# Side-chain replacements in a minibinder against a Corynebacterium Pleckstrin homology domain protein

A tryptophan on a helix was the most distinctive residue of the site on the target, a bacterial Pleckstrin homology domain-containing protein from Corynebacterium. The binder was a helical minibinder of 68 residues. All structures and effects described here came from a structural model and, however plausible, were not verified by measurement.

Target sequence: MAELKITEQRVTVELDWWEKVVARRSHLTVPRRAIQAVTLVDDACTAVGEGRRVSATRVRGLTYTGTITTEDGSRSSSFVACHGRGPGIVLELKDVTLDRIVISTAAAHRYAALLNPA

Starting binder sequence: SDPIDDAVKLFLRALDYAIEELKKKKDGISDEEEKEFFKKSKKDFLKNFPKEIQEKFEKRLEEILKNN

Predicted structure:
């Protein structure tokens, strides 16, 4: 399951060995300031929504991992790493080439607290 | 298509790639090292899924490996 490494300057999505293979990348790092919104979700794979696979693998009901886009006018790009029907976190981004990150994680509340300190 | 069958195929394709990368880094590996890598990789892959799915995956994987 993917993990977030959160510093004052950066957020890195660290992938499991098989996620790296199917997503064709070793990790994903964004500036912390690029994060505009953090949303906790009960089912990360449902929160992904509709999209076209760019470099992603989907096994229905089991995993959706990689990069997807929508083509509804302004081509939005999302990185997803979701598995099963478990909770997760959605990060909405600006000023970077990626608009959204969606991951499955049991640590979603902890990550949200780290990204939005009191 | 059957999601379990698709998941087994995904795992086996990803594992083949990972084993080839490991062999290049270590200039070959023993049969025992490969068996341990297989066991660990399967555990790491399956830990993200419910137990029912893990059991179905294991059964299907065994069937595929027996038919070779």
């Amino acid at each position: 399951m993917a993990e977030l490494k959160i510093t004052e300057q950066r957020v890195t999505v660290e992938l499991d060995w098989w996620e790296k293979v199917v997503a064709r990348r070793s990790h994903l790092t964004v500036p912390r300031r690029a994060i505009q919104a953090v949303t906790l979700v009960d089912d990360a794979c449902t929160a992904v929504g509709e999209g076209r696979r760019v470099s992603a693998t989907r096994v229905r009901g089991l995993t959706y991992t990689g990069t997807i886009t929508t083509e509804d006018g302004s081509r939005s790009s999302s990185f997803v790493a979701c598995h099963g029907r478990g909770p997760g976190i959605v990060l909405e981004l600006k000023d970077v080439t990626l608009d959204r990150i969606v991951i499955s994680t049991a640590a979603a509340h902890r990550y949200a607290a780290l990204l939005n300190p009191a | 298509s059957d999601p379990i069958d698709d998941a087994v195929k995904l795992f086996l394709r990803a594992l083949d790639y990972a084993i080839e990368e490991l062999k290049k880094k270590k200039d070959g590996i023993s049969d025992e090292e490969e068996k341990e890598f297989f066991k660990k990789s399967k555990k790491d892959f399956l830990k993200n899924f419910p137990k029912e799915i893990q059991e179905k995956f294991e059964k299907r994987l065994e069937e595929i490996l027996k038919n070779n």

In the starting complex that tryptophan, target W17, was surrounded by binder F11, A14, L15 and A18 from helix 1 and S41 from helix 2. Helix 1 also reached target V21, V22, T57 and V59. Further along the binder, F45 rested on target W18, N48 met target M1 and H83, and F49 and I53 lay against target L62. Each design below was made from, and compared with, the best one up to that point, called the template.

1. For L10F, the predicted consequence was much worse binding. Binder L10, in helix 1, had fitted against target V22 and T57, bridging a helix and a strand of the target. With phenylalanine there, the binder could no longer be placed reliably, so there were no new contacts to examine. A rigid aromatic ring was probably too bulky, or poorly shaped, for a space that suited leucine. The starting sequence remained the template.

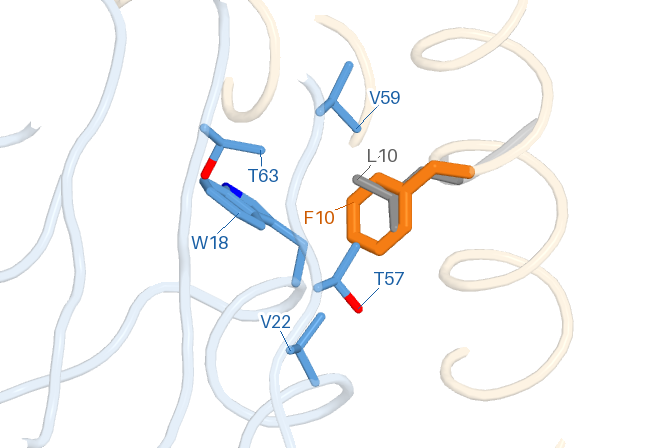
Binder L10F beside target W18, V22, T57, V59 and T63, with the old side chain in gray, the new one in orange and target residues in blue. Only one of the repeated predictions is pictured each time, with dashes for its possible hydrogen bonds; the text counts only contacts that most of the models share.

2. Taken alone, the S41A variant was predicted to bind more tightly than the template. The serine in binder helix 2 had simply leaned on target W17. Alanine kept that contact, and its backbone also formed a hydrogen bond to the tryptophan. Removing the hydroxyl plausibly gave the indole ring a small, nonpolar neighbor and let it settle within reach of the main chain. S41A was carried forward.

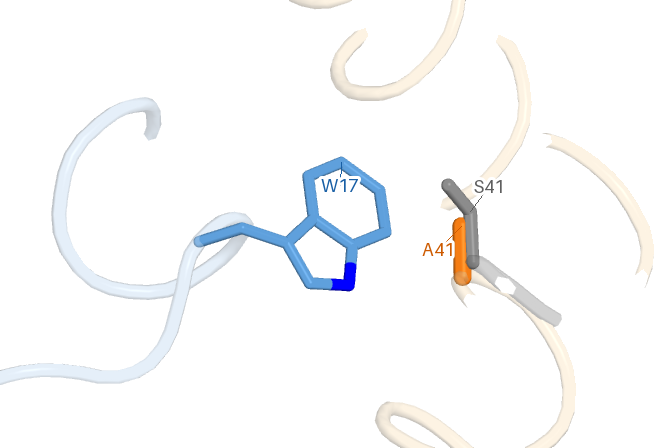
The S41A replacement in the binder, next to target W17.

3. Following A7W+K47N, the target was expected to be bound about as well as by the template. In binder helix 1, A7 had only grazed target V59 and L62, whereas tryptophan made full contact with L62. In helix 2, asparagine gave up the faint contact of binder K47 with target M1 and D16. Elsewhere, binder F45 gained target W17 and binder F49 gained target H83, but binder D6 lost target V59 and binder I53 lost target L62. The gains and losses may have canceled out. Neither replacement was kept.

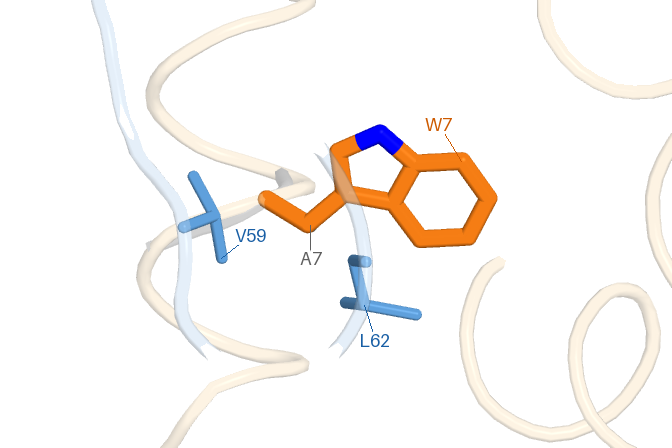
Binder A7W, shown with target V59 and L62.

4. The prediction was that D6Y+Y17L+I53V greatly weakened binding. Binder D6 and Y17, both in helix 1, had touched target V59 and V21 respectively, and binder I53 in helix 3 had touched target L62. Afterward no dependable arrangement of the two chains emerged. Extra bulk at position 6 or a shorter reach at the other positions could have disturbed the fit, but their effects could not be separated. The template was unchanged.

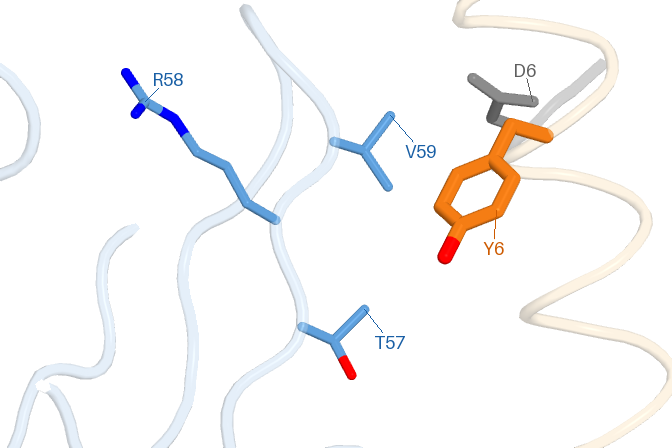
Binder D6Y, with target T57, R58 and V59 nearby.

5. Summary for A18V+A41S+N48Y: a setback in predicted binding. Valine at binder position 18 touched target W17, as alanine had. Tyrosine at position 48, in binder helix 2, retained the hydrogen bond to the backbone of target M1 and the contact with target H83, and added packing against M1 and a hydrogen bond to target D16. The return to serine at binder position 41, however, cost the backbone hydrogen bond to target W17. Since design 2 had isolated that difference, the reversal probably contributed, though the other replacements may have as well. None was adopted.

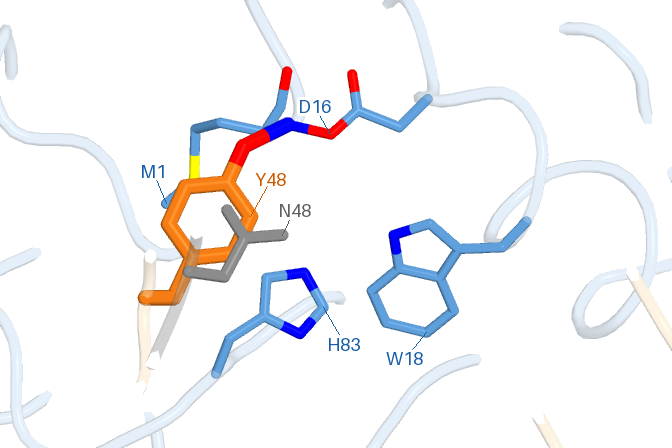
Binder N48Y among target M1, D16, W18 and H83.

6. For A18H, the modelled result was that binding held about level. Alanine and histidine at this position in binder helix 1 both lay against target W17. There was apparently room for an imidazole ring, but it found no new partner and brought no clear benefit in this template, which kept A18.

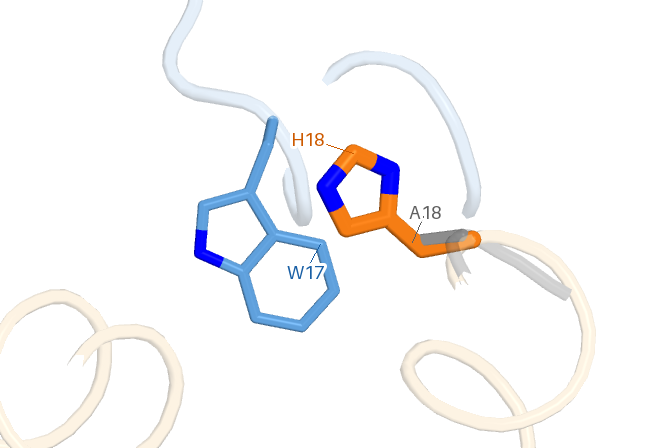
The binder's A18H replacement alongside target W17.

7. The L10N+L15K variant was predicted to bind far less tightly than the template. Both leucines belonged to the nonpolar face of binder helix 1, with L10 against target V22 and T57 and L15 against target W17. Once they were replaced, the binder's position on the target became uncertain. An amide and a charged amine are costly to take out of water, so the loss of hydrophobic surface was a likely cause, although neither replacement was tested alone. Both leucines stayed.

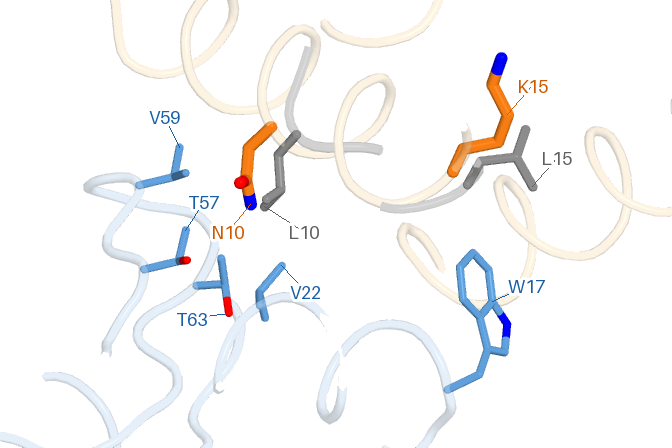
Binder L10N+L15K, shown with target W17, V22, T57, V59 and T63.

8. Following D6V+I53M, the target was expected to be bound much more weakly than by the template. Binder D6 had rested on target V59 and binder I53 on target L62, and the variant gave no trustworthy complex for comparison. The old contacts did not explain so large a loss, since valine and methionine would ordinarily suit such nonpolar partners. As in design 4, positions 6 and 53 changed together, leaving open which was sensitive. The pair was dropped.

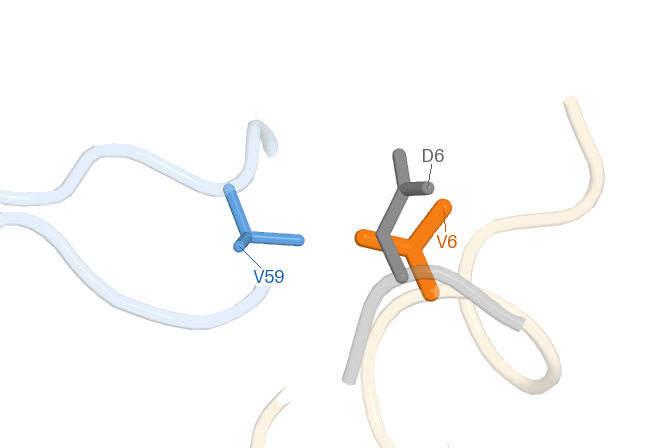
The D6V replacement in the binder, next to target V59.

9. The computed expectation was that A18L weakened binding. Leucine in binder helix 1 still contacted target W17, so the contacts alone gave no reason for the decline. Size was unlikely to be the whole explanation, because histidine had been tolerated here. A branched aliphatic side chain may have fitted beside the indole less comfortably than a methyl group or a flat ring. The template stayed as it was.

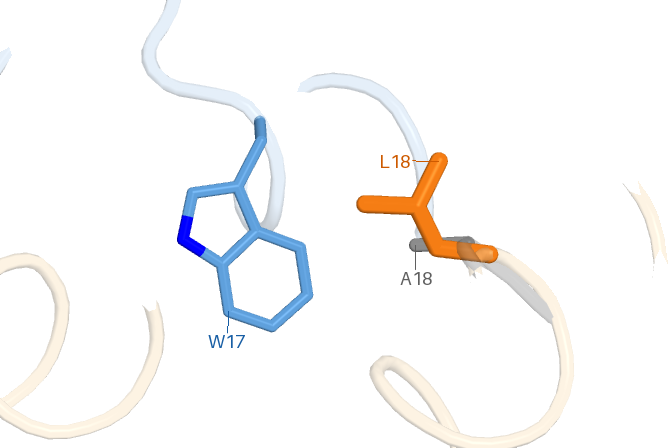
Binder A18L, shown with target W17.

10. Summary for A41E: a large setback in modelled binding. Binder A41 had sat against target W17 and hydrogen-bonded to it through the backbone. With glutamate, no credible binding geometry was found. A long, charged side chain probably could not be accommodated where the tryptophan came so close to helix 2, a reading consistent with the earlier preference for alanine over the more polar serine. A41 was retained.

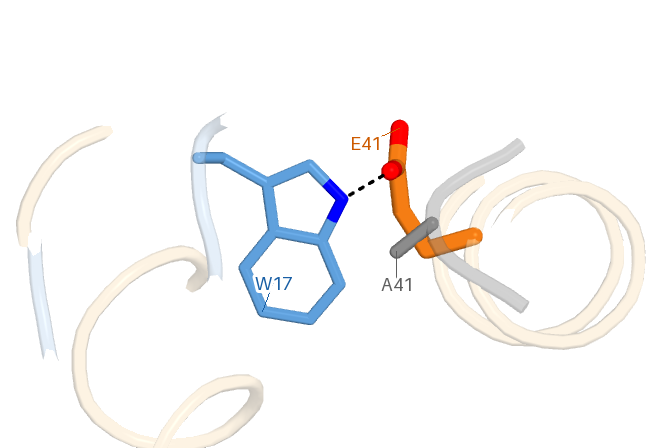
The binder's A41E replacement beside target W17.

11. For D44E+N48S, the predicted consequence was improved binding. Both positions lay in binder helix 2. D44 had only brushed target W17 and W18, while glutamate, longer by a methylene group, reached far enough to rest on W17. Serine at position 48 preserved the asparagine's hydrogen bond to the backbone of target M1 and its contact with target H83. In the adjoining loop, binder F49 gained a contact with target W18. Fuller enclosure of the neighboring tryptophans may have explained the gain, which could be credited only to the pair. Both replacements entered the template.

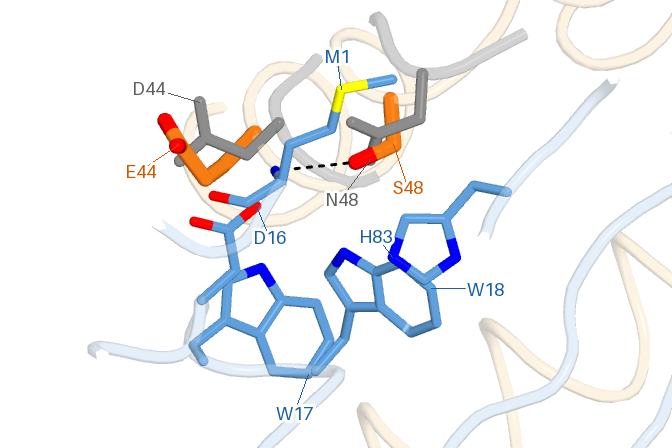
Binder D44E+N48S, with target M1, D16, W17, W18 and H83.

12. The A14K+L15Y variant was predicted to hold the target far less tightly than the template did. In helix 1, binder A14 had been tucked against target W17 and V21, while binder L15 by now had only a glancing contact with W17. The variant could not be positioned with any certainty. Putting a long, charged lysine in the space of a methyl group seemed the likelier problem, but a clash from the tyrosine could not be excluded. Neither was carried forward.

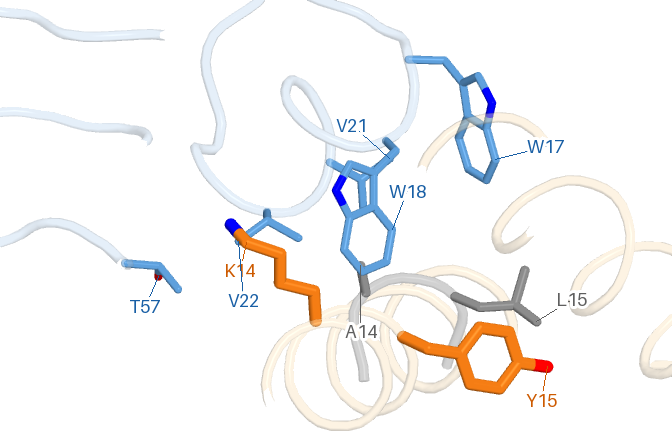
Binder A14K+L15Y among target W17, W18, V21, V22 and T57.

13. Following A18H, now made on the template containing D44E+N48S, the target was expected to be bound better. Histidine again lay against target W17, just as alanine had, so the contacts did not show why the outcome differed from design 6. One possibility was that, with binder E44 also resting on the tryptophan, the imidazole and indole rings met more favorably. The comparison showed that the predicted value of a replacement could depend on the rest of the binder. H18 joined the template.

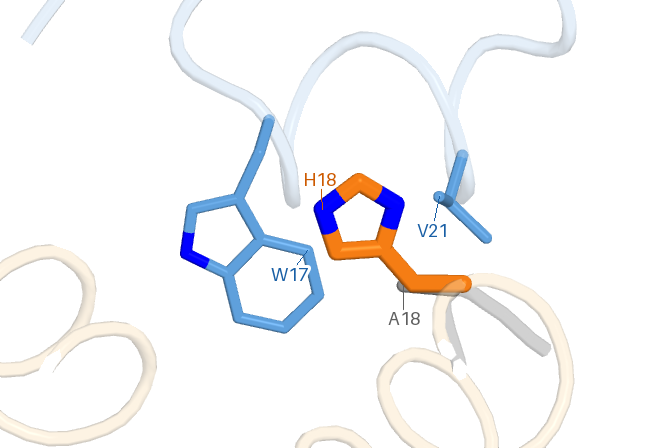
Binder A18H, shown with target W17 and V21.

14. The prediction was that A7L+Y17V+E21R strengthened binding. All three positions lay in binder helix 1. Leucine at position 7 turned a marginal approach to target V59 and L62 into firm contact with L62, without the losses elsewhere seen in design 3. Valine at position 17 kept the tyrosine's contact with target V21, and binder R21 just reached that same valine, whereas the glutamate had had no lasting partner on the target. Binder F49 also gained target T63. Better nonpolar packing around target L62 was a plausible explanation, but no variant isolated any one replacement. All three were kept.

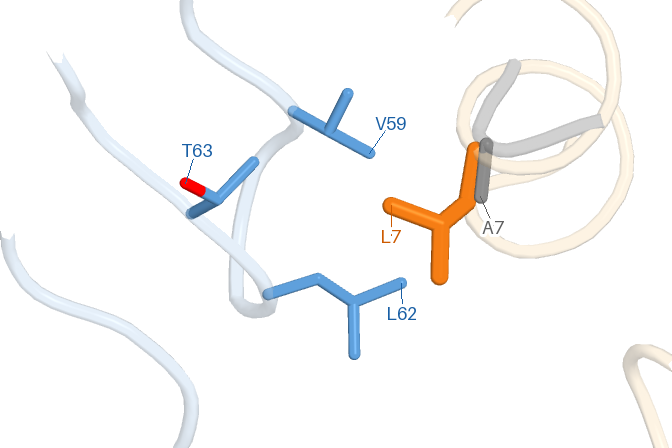
The binder's A7L replacement beside target V59, L62 and T63.

15. Summary for E32K+E52D: a neutral change in predicted binding. Binder position 32 in helix 2 and position 52 in helix 3 made no persistent contact with the target, before or after. Reversing one charge and shortening another acidic side chain presumably mattered little because both lay outside the interface. The template kept its glutamates.

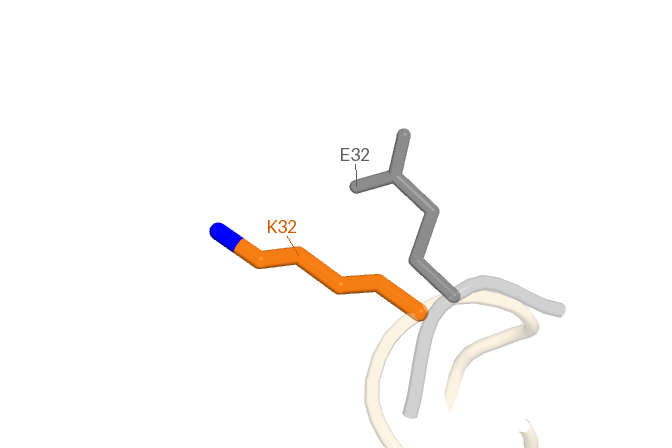
Binder E32K, with no target residue close enough to be drawn.

16. For I29L, the modelled result was essentially unchanged binding. The residue sat in a binder loop, where neither isoleucine nor leucine engaged the target in any sustained way. Exchanging one nonpolar isomer for the other probably left the binding face undisturbed. The replacement was not adopted.

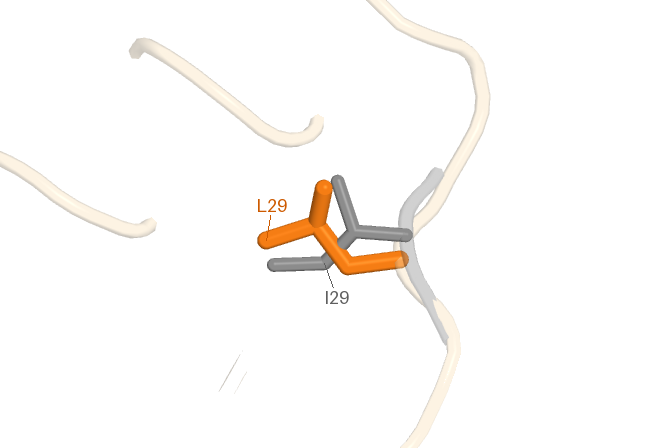
The I29L replacement in the binder, too far from the target for any of its residues to appear.

The best design overall was design 14, which carried A7L+Y17V+A18H+E21R+S41A+D44E+N48S relative to the starting binder. It was predicted to bind far better than the start, and its interface was modelled with confidence.

Final binder sequence: SDPIDDLVKLFLRALDVHIERLKKKKDGISDEEEKEFFKKAKKEFLKSFPKEIQEKFEKRLEEILKNN

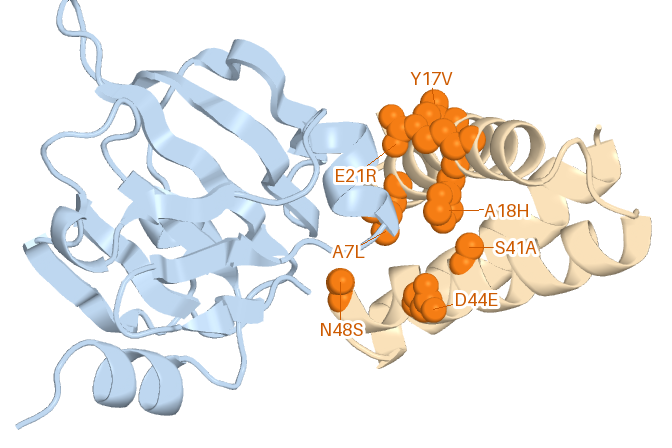
The whole final complex, with the target in pale blue, the binder in pale orange and the side chains that differ from the start as orange spheres.

Taken together, the predictions favored a binder that enclosed target W17 between two helices, using F11, A14, L15 and H18 on helix 1 and A41 and E44 on helix 2. Binder position 41 did best with a small, nonpolar side chain and a backbone hydrogen bond to the tryptophan. Position 18 favored histidine once D44E+N48S was present. At position 44 glutamate had the length to reach the tryptophan, and at position 48 a small polar serine was enough to keep the hydrogen bond to target M1.

Around this center, the favored surface was mostly nonpolar. Binder L10 met target V22 and T57, binder V17 met target V21, and the aromatic binder residues F45 and F49 covered target W18. Binder P3, L7, F49 and I53 gathered around target L62, with binder D6 beside target V59.

The predictions argued against phenylalanine at binder position 10, leucine at 18 and glutamate at 41, each tested alone. On the evidence of combined replacements, they also disfavored making positions 10 and 15 polar, enlarging 14 and 15, and changing D6 and I53 together. The replacements tried away from the interface, at binder positions 29, 32 and 52, offered no predicted gain.